A phenylalanine, its oily ring set among aspartates, marks the binding site on this bacterial SMI1/KNR4 family protein. The binder is an antibody Fv, numbered sequentially along each chain. All structures and binding effects here are predicted by computation rather than measured.

Target: MRNLIQELNDLKSADTLSSDEELNSPQLFPPLSESQVKEAEHELGFQLTDTLRRIFTGVANGGFGPQYGLLGLKGGMRNEDGKDVVGQYLSYRQPDPDDEFWQWPEALLPLGQLGCAMYLCVDCSTPQGPVTWFEPNSRSDIDTPWDDAFIPFADSTEEWLFSWIDGDDLFDRHVNDG

Starting design: VH: EVQLVESGGGLIQPGGSLRLSCVVSGFKRSPFMLSWIRQAPGKGLEWVSVIIGNSYKLYADSVKGRFTISRDSSQNTLYLQMNSLRAEDTAVYYCARLNKEKDAWGQGTLVTVSS VL: DIQMTQSPSPLSASVGDRVTITCQASQDIRKHLNWYQQKPGKAPKLLIHDATTLQAGVPSRFSGSGSGTDFTFTISSLQPEDIATYYCQQDYLIPLTFGGGTKVEIK

The predicted pose of the binder on its target:
Amino acid sequence: MRNLIQELNDLKSADTLSSDEELNSPQLFPPLSESQVKEAEHELGFQLTDTLRRIFTGVANGGFGPQYGLLGLKGGMRNEDGKDVVGQYLSYRQPDPDDEFWQWPEALLPLGQLGCAMYLCVDCSTPQGPVTWFEPNSRSDIDTPWDDAFIPFADSTEEWLFSWIDGDDLFDRHVNDG
Amino acid sequence: EVQLVESGGGLIQPGGSLRLSCVVSGFKRSPFMLSWIRQAPGKGLEWVSVIIGNSYKLYADSVKGRFTISRDSSQNTLYLQMNSLRAEDTAVYYCARLNKEKDAWGQGTLVTVSS
Amino acid sequence: DIQMTQSPSPLSASVGDRVTITCQASQDIRKHLNWYQQKPGKAPKLLIHDATTLQAGVPSRFSGSGSGTDFTFTISSLQPEDIATYYCQQDYLIPLTFGGGTKVEIK
Repeated sequence: MRNLIQELNDLKSADTLSSDEELNSPQLFPPLSESQVKEAEHELGFQLTDTLRRIFTGVANGGFGPQYGLLGLKGGMRNEDGKDVVGQYLSYRQPDPDDEFWQWPEALLPLGQLGCAMYLCVDCSTPQGPVTWFEPNSRSDIDTPWDDAFIPFADSTEEWLFSWIDGDDLFDRHVNDG
Repeated sequence: EVQLVESGGGLIQPGGSLRLSCVVSGFKRSPFMLSWIRQAPGKGLEWVSVIIGNSYKLYADSVKGRFTISRDSSQNTLYLQMNSLRAEDTAVYYCARLNKEKDAWGQGTLVTVSS
Repeated sequence: DIQMTQSPSPLSASVGDRVTITCQASQDIRKHLNWYQQKPGKAPKLLIHDATTLQAGVPSRFSGSGSGTDFTFTISSLQPEDIATYYCQQDYLIPLTFGGGTKVEIK
């Protein structure tokens, strides 16, 4: 019934599409071509979900969304370390020689910037793109697996972004129901 | 243009309770993350608590189990419920949006715990 | 929790002096280190974020450097209005934590 891409473009046309935590010079990044998205998928080693592909080609290359906004692909929004979403994913996929338990899940894209080393991540191995909250402080001890740092957040990317558009607090659902 | 205004401080005896409020204004959406930071007289800054969204809450060990952070349903007022107060809780309490370019602090409200 | 250790504390200097304050984190926090200035009776004011980036309107005599665990805050030429206590603060991981502070006084 609802069309996420249409609602995001309605916000864009009204000049109200931005991140929640506005930066000093917040701006949207131009949408990408299909070939630019395919280039990013080649670097990642997996395909983006249809929803993410439509966002990057039809709305913007990051710079809007919850908290500090979505990271972009090449040429788009970058995090505080200067990495786009491809760079951040590939960095997390590197083994940590000082932590044998560090193993970033395959095809889990660290897309939404929460700050404090936290991300809302999209699982691109599933067509709906379920969203996982990466919260590194939820890990109970350095000698344990990282499983507790990955908190289920939303059943799909569309649920996540519609909730953001509607002003709903999905964090409330996960904490109060736990 | 974001403004934070604390209130609710005062003199209280040990074991008492007090609720601090912080009214946040001047933003388009409620800040995602809001914190309480305190400063004992003549001492440094000590983080006390943070709320992320409406429900994810963390506390310093020194206040855990005694203090509760919350927001009202409009998310424009932040609260700190302080129970079982001790002399070492005496401090100026700040609410803050700890955000790079948009960092903002209130002016603080003094809580004095003394018999 | 990430512990932040500042030195020196306190510090006395003359107007015009170069002032250097250091901050050490108990673990790698990359560049997620901020510097605050606090004058008596006032709320802290953010001067520098992400180790090196000056806030808008902050004079160029203030600078920051470092990454990982070791960070430095510098006032190139101390002015009378710079008398304050300075705090480092990390925002790499929650809980956000502060250094113990460095009170800068005029000698």

Each trial is compared with the reference, the best design so far, beginning with this one.

## Trial 1: CDR-H2 and CDR-L3

Problem: What do heavy-chain Ser55Arg and light-chain Leu96Val do?

Solution: Predicted binding is far weaker. In the reference, Ser55 hydrogen-bonds to the target's Asp172 and rests against Val175, while Leu96 grazes Cys116. Arginine may be too bulky despite its complementary charge, but the variant has no reliable pose to check.

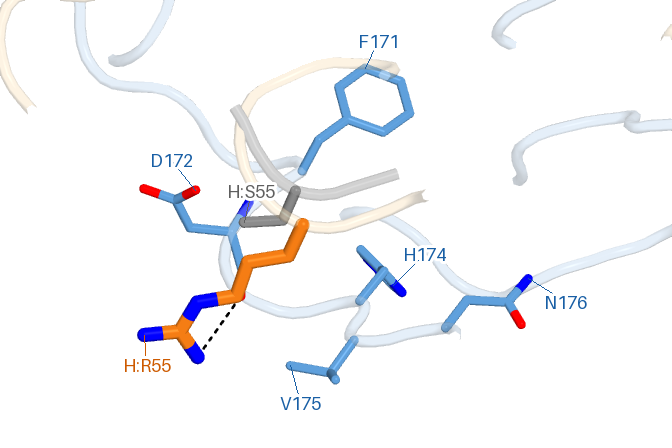
Heavy-chain Ser55Arg near Asp172 and Val175, with the old side chain gray, the new one orange and target residues blue. Only one of the repeated predictions is pictured each time, with dashes for its possible hydrogen bonds; only those that persist from model to model count as bonds in the text.

## Trial 2: CDR-H1 and CDR-L3

Problem: How does heavy-chain Phe32Ser fare with light-chain Ile94Leu?

Solution: The variant ranks worse and cannot be placed with confidence. Phe32 lies against the target's Gln67, Leu114 and Phe171, a surface serine is probably too small to cover. Ile94 sits on Cys116, where a different branching pattern could also matter.

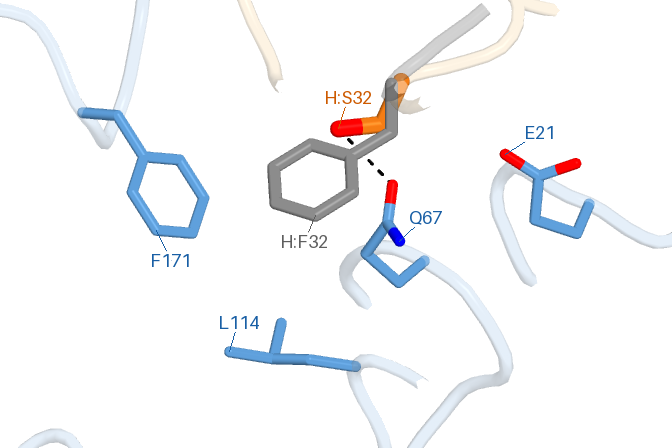
Heavy-chain Phe32Ser beside target Gln67, Leu114 and Phe171.

## Trial 3: CDR-H3 and CDR-L2

Problem: What follows from heavy-chain Glu101Asp and light-chain Asp50Asn?

Solution: The pair outperforms the reference in silico and is carried forward. Asp50 sat near the target's Glu80, so neutral asparagine plausibly relieves repulsion. The shorter Asp101 meets target Leu23 instead of Asn24, and heavy-chain Asn99 gains packing against target Tyr68. Either substitution could be responsible.

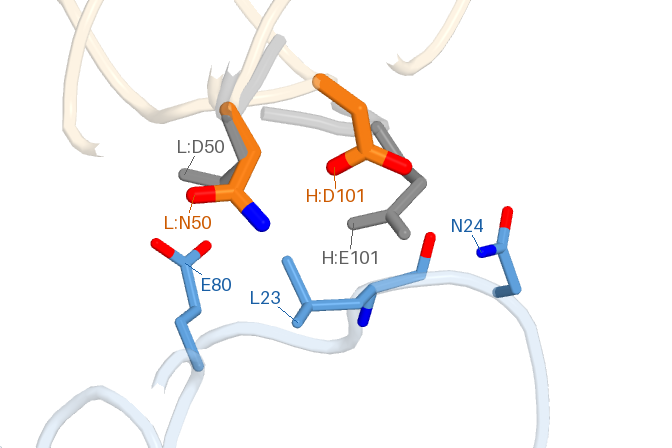
Heavy-chain Glu101Asp and light-chain Asp50Asn with target Leu23, Asn24 and Glu80.

## Trial 4: CDR-H1 and CDR-L3

Problem: What happens with heavy-chain Arg29Ile/Phe32Glu and light-chain Tyr92Lys?

Solution: They are expected to reduce affinity sharply, and no dependable pose emerges. Isoleucine cannot reproduce Arg29's salt bridge to the target's Asp20, and glutamate would bring charge to the hydrophobic Leu114 and Phe171. Lysine also replaces the ring that covered target Ala117.

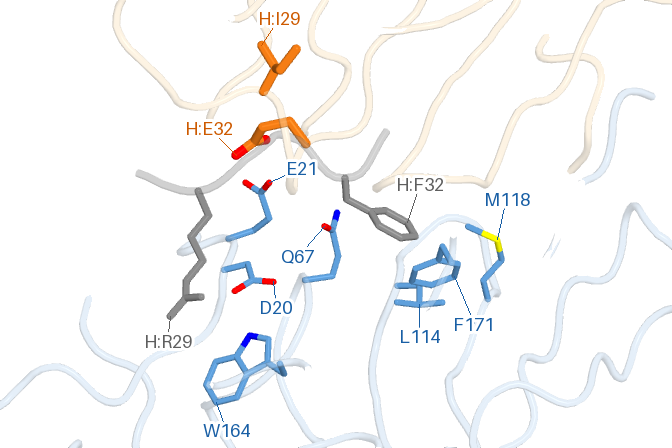
Heavy-chain Arg29Ile/Phe32Glu laid onto the earlier pose, near target Asp20, Leu114 and Phe171.

## Trial 5: CDR-H2 and CDR-L3

Problem: Where do heavy-chain Ile52Met and light-chain Tyr92Gln/Leu93Tyr rank?

Solution: They rank worse. Met52 keeps isoleucine's contact with the target's Met118 but loses Trp133. Gln92 retains the backbone hydrogen bond to target Ala117 without the packing, while Tyr93 touches Ala117 as well as Pro136. Nearby heavy-chain Tyr56 loses its hydrogen bond to target Ser138, suggesting a looser fit.

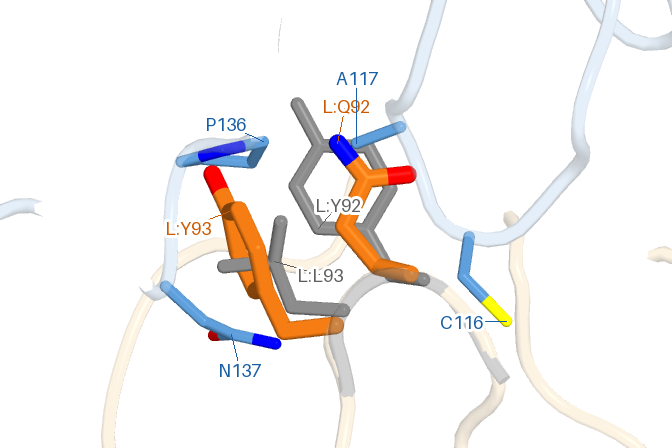
Light-chain Tyr92Gln/Leu93Tyr around target Ala117 and Pro136.

## Trial 6: CDR-H2 and CDR-L3

Problem: What comes of heavy-chain Gly53Val and light-chain Tyr92Trp?

Solution: Predicted binding is stronger, making this the reference. Glycine hardly reached the target's Asp169, whereas valine nestles against Asp169 and Phe171, although heavy-chain Asn54 loses its backbone hydrogen bond to Asp169. Trp92 preserves tyrosine's contacts with target Ala117. Covering more of Phe171 is a plausible benefit, but valine is not tested alone.

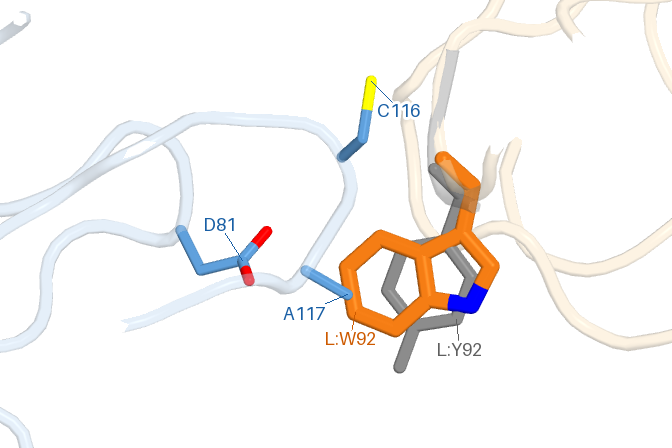
Light-chain Tyr92Trp beside target Cys116 and Ala117.

## Trial 7: CDR-H1 and CDR-H2

Problem: How does heavy-chain Phe32Ile/Asn54His compare?

Solution: It underperforms by a wide margin in silico. Ile32 still touches the target's Gln67 and Phe171, though without an aromatic ring. Asn54 had hydrogen-bonded to target Asp172 through both backbone and side chain, while histidine moves to Asp169. Losing the ring or those bonds may be costly.

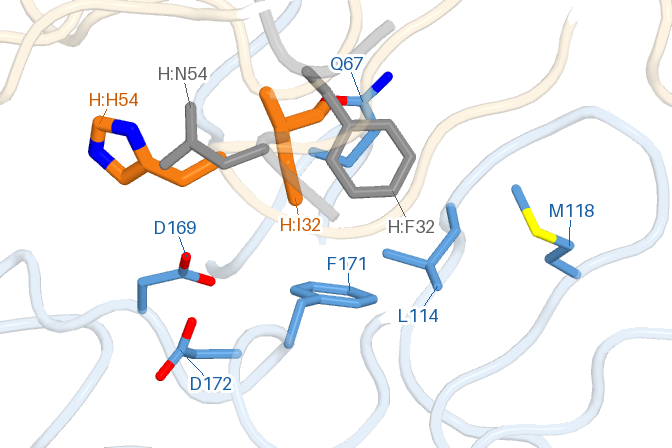
Heavy-chain Phe32Ile/Asn54His among target Gln67, Asp169, Phe171 and Asp172.

## Trial 8: CDR-H2 and CDR-L3

Problem: What is the effect of heavy-chain Ile52Leu with light-chain Leu93Val?

Solution: The design ranks far worse. The shorter Val93 only skims the target's Pro136, where leucine packed. Leu52 adds target Trp133 to its Met118 contact, yet neighboring Val53 leaves target Asp169 and Asn54 loses its bonds to Asp172. Shape seems to matter even among similar hydrophobic residues.

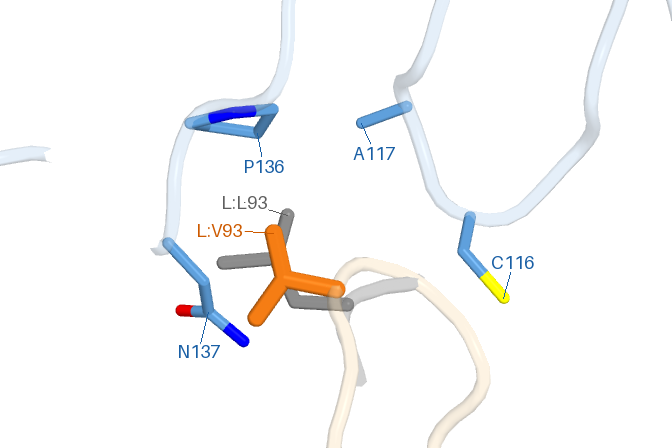
Light-chain Leu93Val near target Pro136 and Asn137.

## Trial 9: CDR-L1 and CDR-L3

Problem: What does light-chain His32Phe/Trp92Tyr do?

Solution: Expected affinity falls steeply. His32 hydrogen-bonded to the target's Asp81; phenylalanine cannot, and leans on Glu80 instead. Tyr92 still covers target Ala117 but lacks the backbone bond, and CDR-H2 loses contacts with target Asn176. The acidic patch may prefer a polar ring.

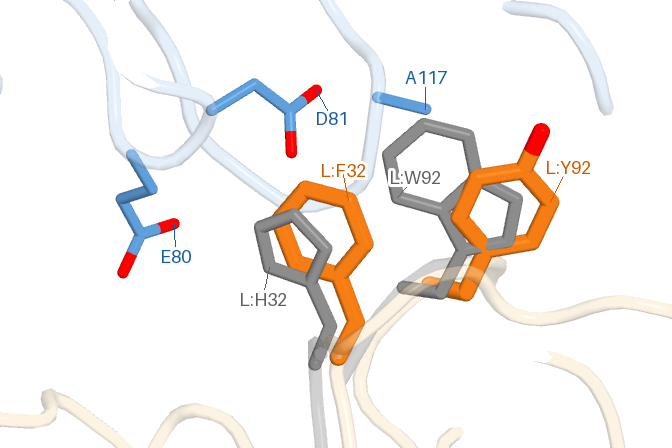
Light-chain His32Phe/Trp92Tyr with target Glu80, Asp81 and Ala117.

## Trial 10: CDR-H2 and CDR-L3

Problem: How do heavy-chain Leu58Thr and light-chain Leu96Tyr perform?

Solution: Predicted binding is much weaker, with no trustworthy pose. Leu58 only brushes the target's Asn176, and Leu96 its Cys116, so direct contacts explain little. The leucines might instead support the antibody's own loops.

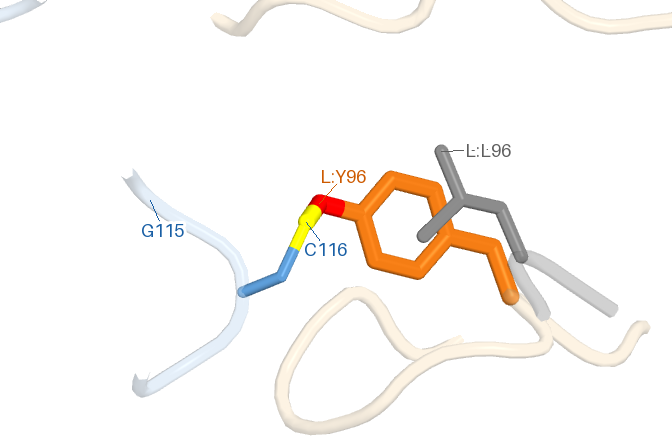
Light-chain Leu96Tyr near target Gly115 and Cys116.

## Trial 11: CDR-H1 and CDR-H2

Problem: Where does heavy-chain Arg29Thr/Val53Met land?

Solution: It ranks far worse, and its placement is uncertain. Threonine cannot form Arg29's salt bridge with the target's Asp20. Methionine may be too long for valine's niche against Asp169 and Phe171.

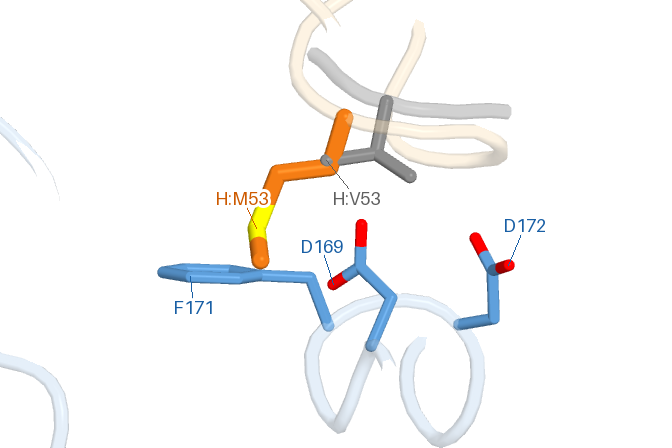
Heavy-chain Val53Met laid onto the earlier pose, near target Asp169 and Phe171.

## Trial 12: CDR-H2 and CDR-H3

Problem: What results from heavy-chain Tyr56Ser/Asn99Ser?

Solution: The variant underperforms heavily in silico. Tyr56 packed against the target's Trp133, Glu135 and Asn176 and hydrogen-bonded to Glu135 and Ser138. Serine scarcely reaches that surface, presumably because its hydroxyl has no ring to extend it. Ser99 keeps asparagine's bond to target Glu21 but loses Tyr68.

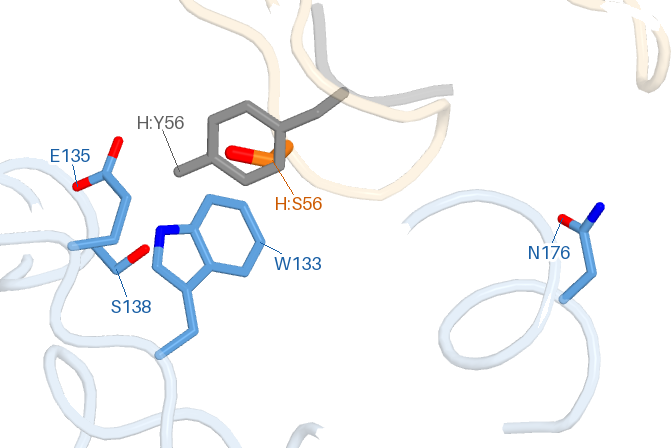
Heavy-chain Tyr56Ser facing target Trp133, Glu135, Ser138 and Asn176.

## Trial 13: CDR-H3, CDR-L1 and CDR-L3

Problem: What happens with heavy-chain Lys102Leu and light-chain Arg30Thr/Trp92Tyr?

Solution: They are expected to enhance affinity greatly, and this becomes the reference. Arg30 hardly met the target's Asp81, while compact Thr30 both touches and hydrogen-bonds to it. Heavy-chain Met33 and Tyr56 gain packing on target Met118 and Ile151, respectively.

These gains apparently outweigh several losses. Leu102 gives up lysine's bond to the target's Glu22 backbone, Tyr92 only grazes Ala117, and CDR-H3 releases target Glu21. No single substitution can take the credit, but Trp92Tyr also appeared in trial 9, so its partners seem to matter.

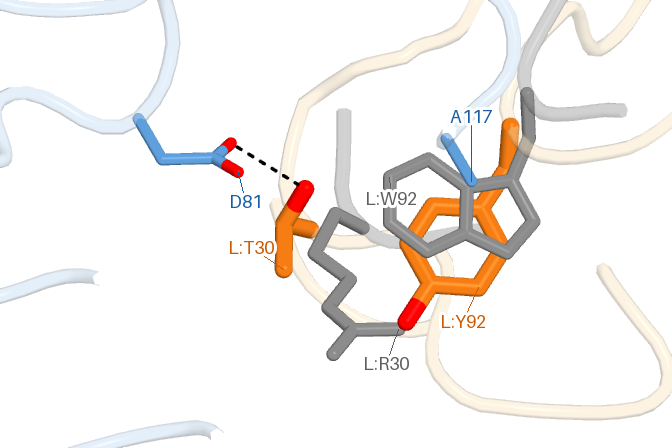
Light-chain Arg30Thr/Trp92Tyr beside target Asp81 and Ala117.

## Trial 14: CDR-H3

Problem: How does heavy-chain Asn99Ala/Lys100Gly fare?

Solution: It ranks far worse. Lys100 ran along the target's Leu23, Tyr68 and Gly115 and formed a salt bridge with Glu80, while Asn99 packed against and hydrogen-bonded to Tyr68. The small replacements offer only backbone bonds to Tyr68, probably leaving this surface underfilled.

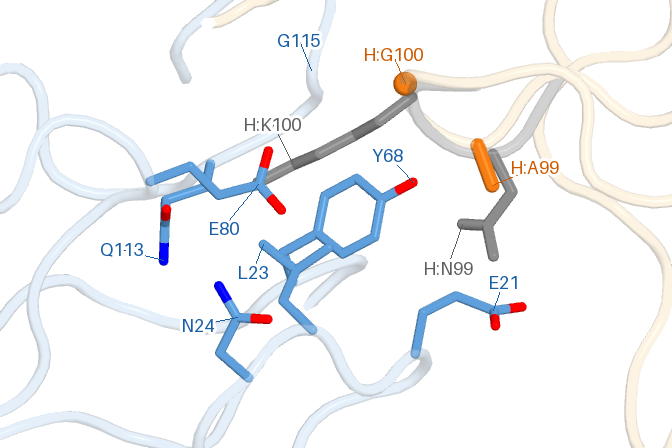
Heavy-chain Asn99Ala/Lys100Gly near target Leu23, Tyr68, Glu80 and Gly115.

## Trial 15: CDR-H2 and CDR-L1

Problem: What do heavy-chain Leu58Tyr and light-chain Lys31Gln bring?

Solution: Predicted binding is far weaker. Tyr58 keeps leucine's contact with the target's Asn137 and adds a hydrogen bond to Glu135, though Tyr56 stops packing there. Gln31, like lysine, only skirts target Asp81, but lacks the positive charge. These small changes do not readily explain so large a drop.

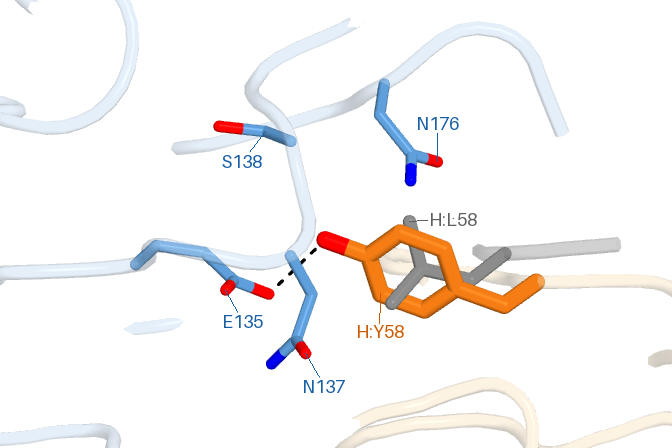
Heavy-chain Leu58Tyr near target Glu135 and Asn137.

## Trial 16: CDR-H3, framework and CDR-L3

Problem: What follows from heavy-chain Lys100Thr and light-chain His49Leu/Leu96Pro?

Solution: The combination is expected to reduce affinity substantially. Thr100 touches the target's Tyr68 but loses the Glu80 salt bridge. Framework His49 had hydrogen-bonded to Glu80; neither Leu49 nor Pro96 holds a steady target contact. Light-chain Asn50 also leaves Glu80, so abandoning that acid is a likely cost.

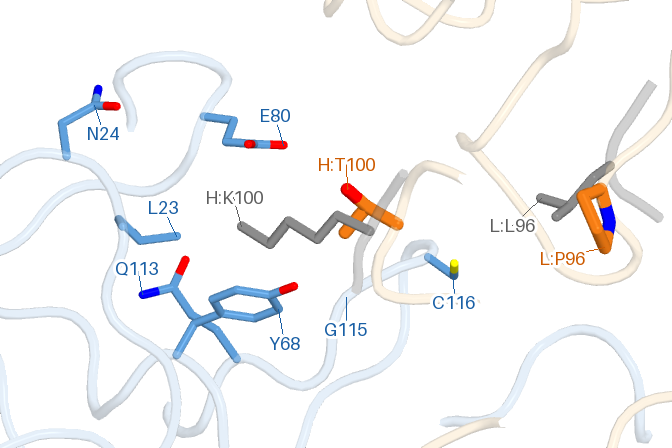
Heavy-chain Lys100Thr and light-chain Leu96Pro with target Tyr68, Glu80 and Cys116.

## What this target wants

The best design comes from trial 13. It ranks far better than the start and has a confidently predicted interface. It carries heavy-chain Gly53Val/Glu101Asp/Lys102Leu and light-chain Arg30Thr/Asp50Asn, with light-chain position 92 back to tyrosine.

Final design: VH: EVQLVESGGGLIQPGGSLRLSCVVSGFKRSPFMLSWIRQAPGKGLEWVSVIIVNSYKLYADSVKGRFTISRDSSQNTLYLQMNSLRAEDTAVYYCARLNKDLDAWGQGTLVTVSS VL: DIQMTQSPSPLSASVGDRVTITCQASQDITKHLNWYQQKPGKAPKLLIHNATTLQAGVPSRFSGSGSGTDFTFTISSLQPEDIATYYCQQDYLIPLTFGGGTKVEIK

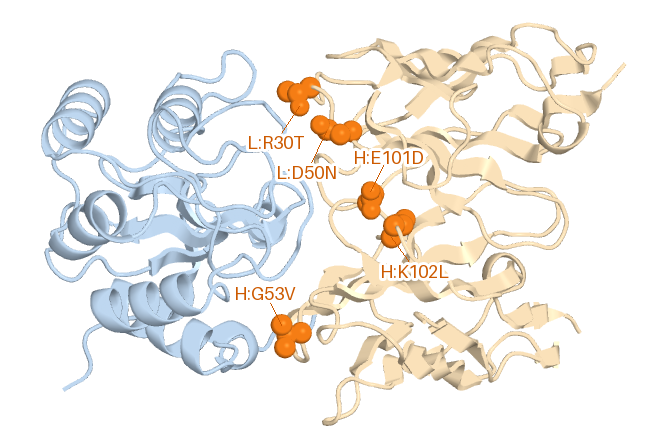
The final complex, with the target pale blue, the binder pale orange and side chains that differ from the start as orange spheres.

Because substitutions came in groups, the preferences at individual positions are inferences. Over the target's Leu114, Met118, Trp133 and Phe171, the predictions favor closely fitting heavy-chain side chains: aromatic Phe32 and Tyr56, and branched Ile52 and Val53. Light-chain Leu93 and Ile94 similarly cover target Pro136 and Cys116.

At the target's acids, they favor positive heavy-chain Arg29 for Asp20 and Lys100 for Glu80, with Asn99 holding nearby Tyr68. Polar light-chain Thr30, His32, His49 and Asn50 suit the Glu80 and Asp81 patch.

The predictions disfavor a negative charge facing Glu80, shrinking heavy-chain positions 32, 56 or 100, and swapping the light-chain histidines for nonpolar residues. Light contact is no guarantee that a position is free to change: every variant that replaces heavy-chain Leu58 or light-chain Leu96 ranks far worse.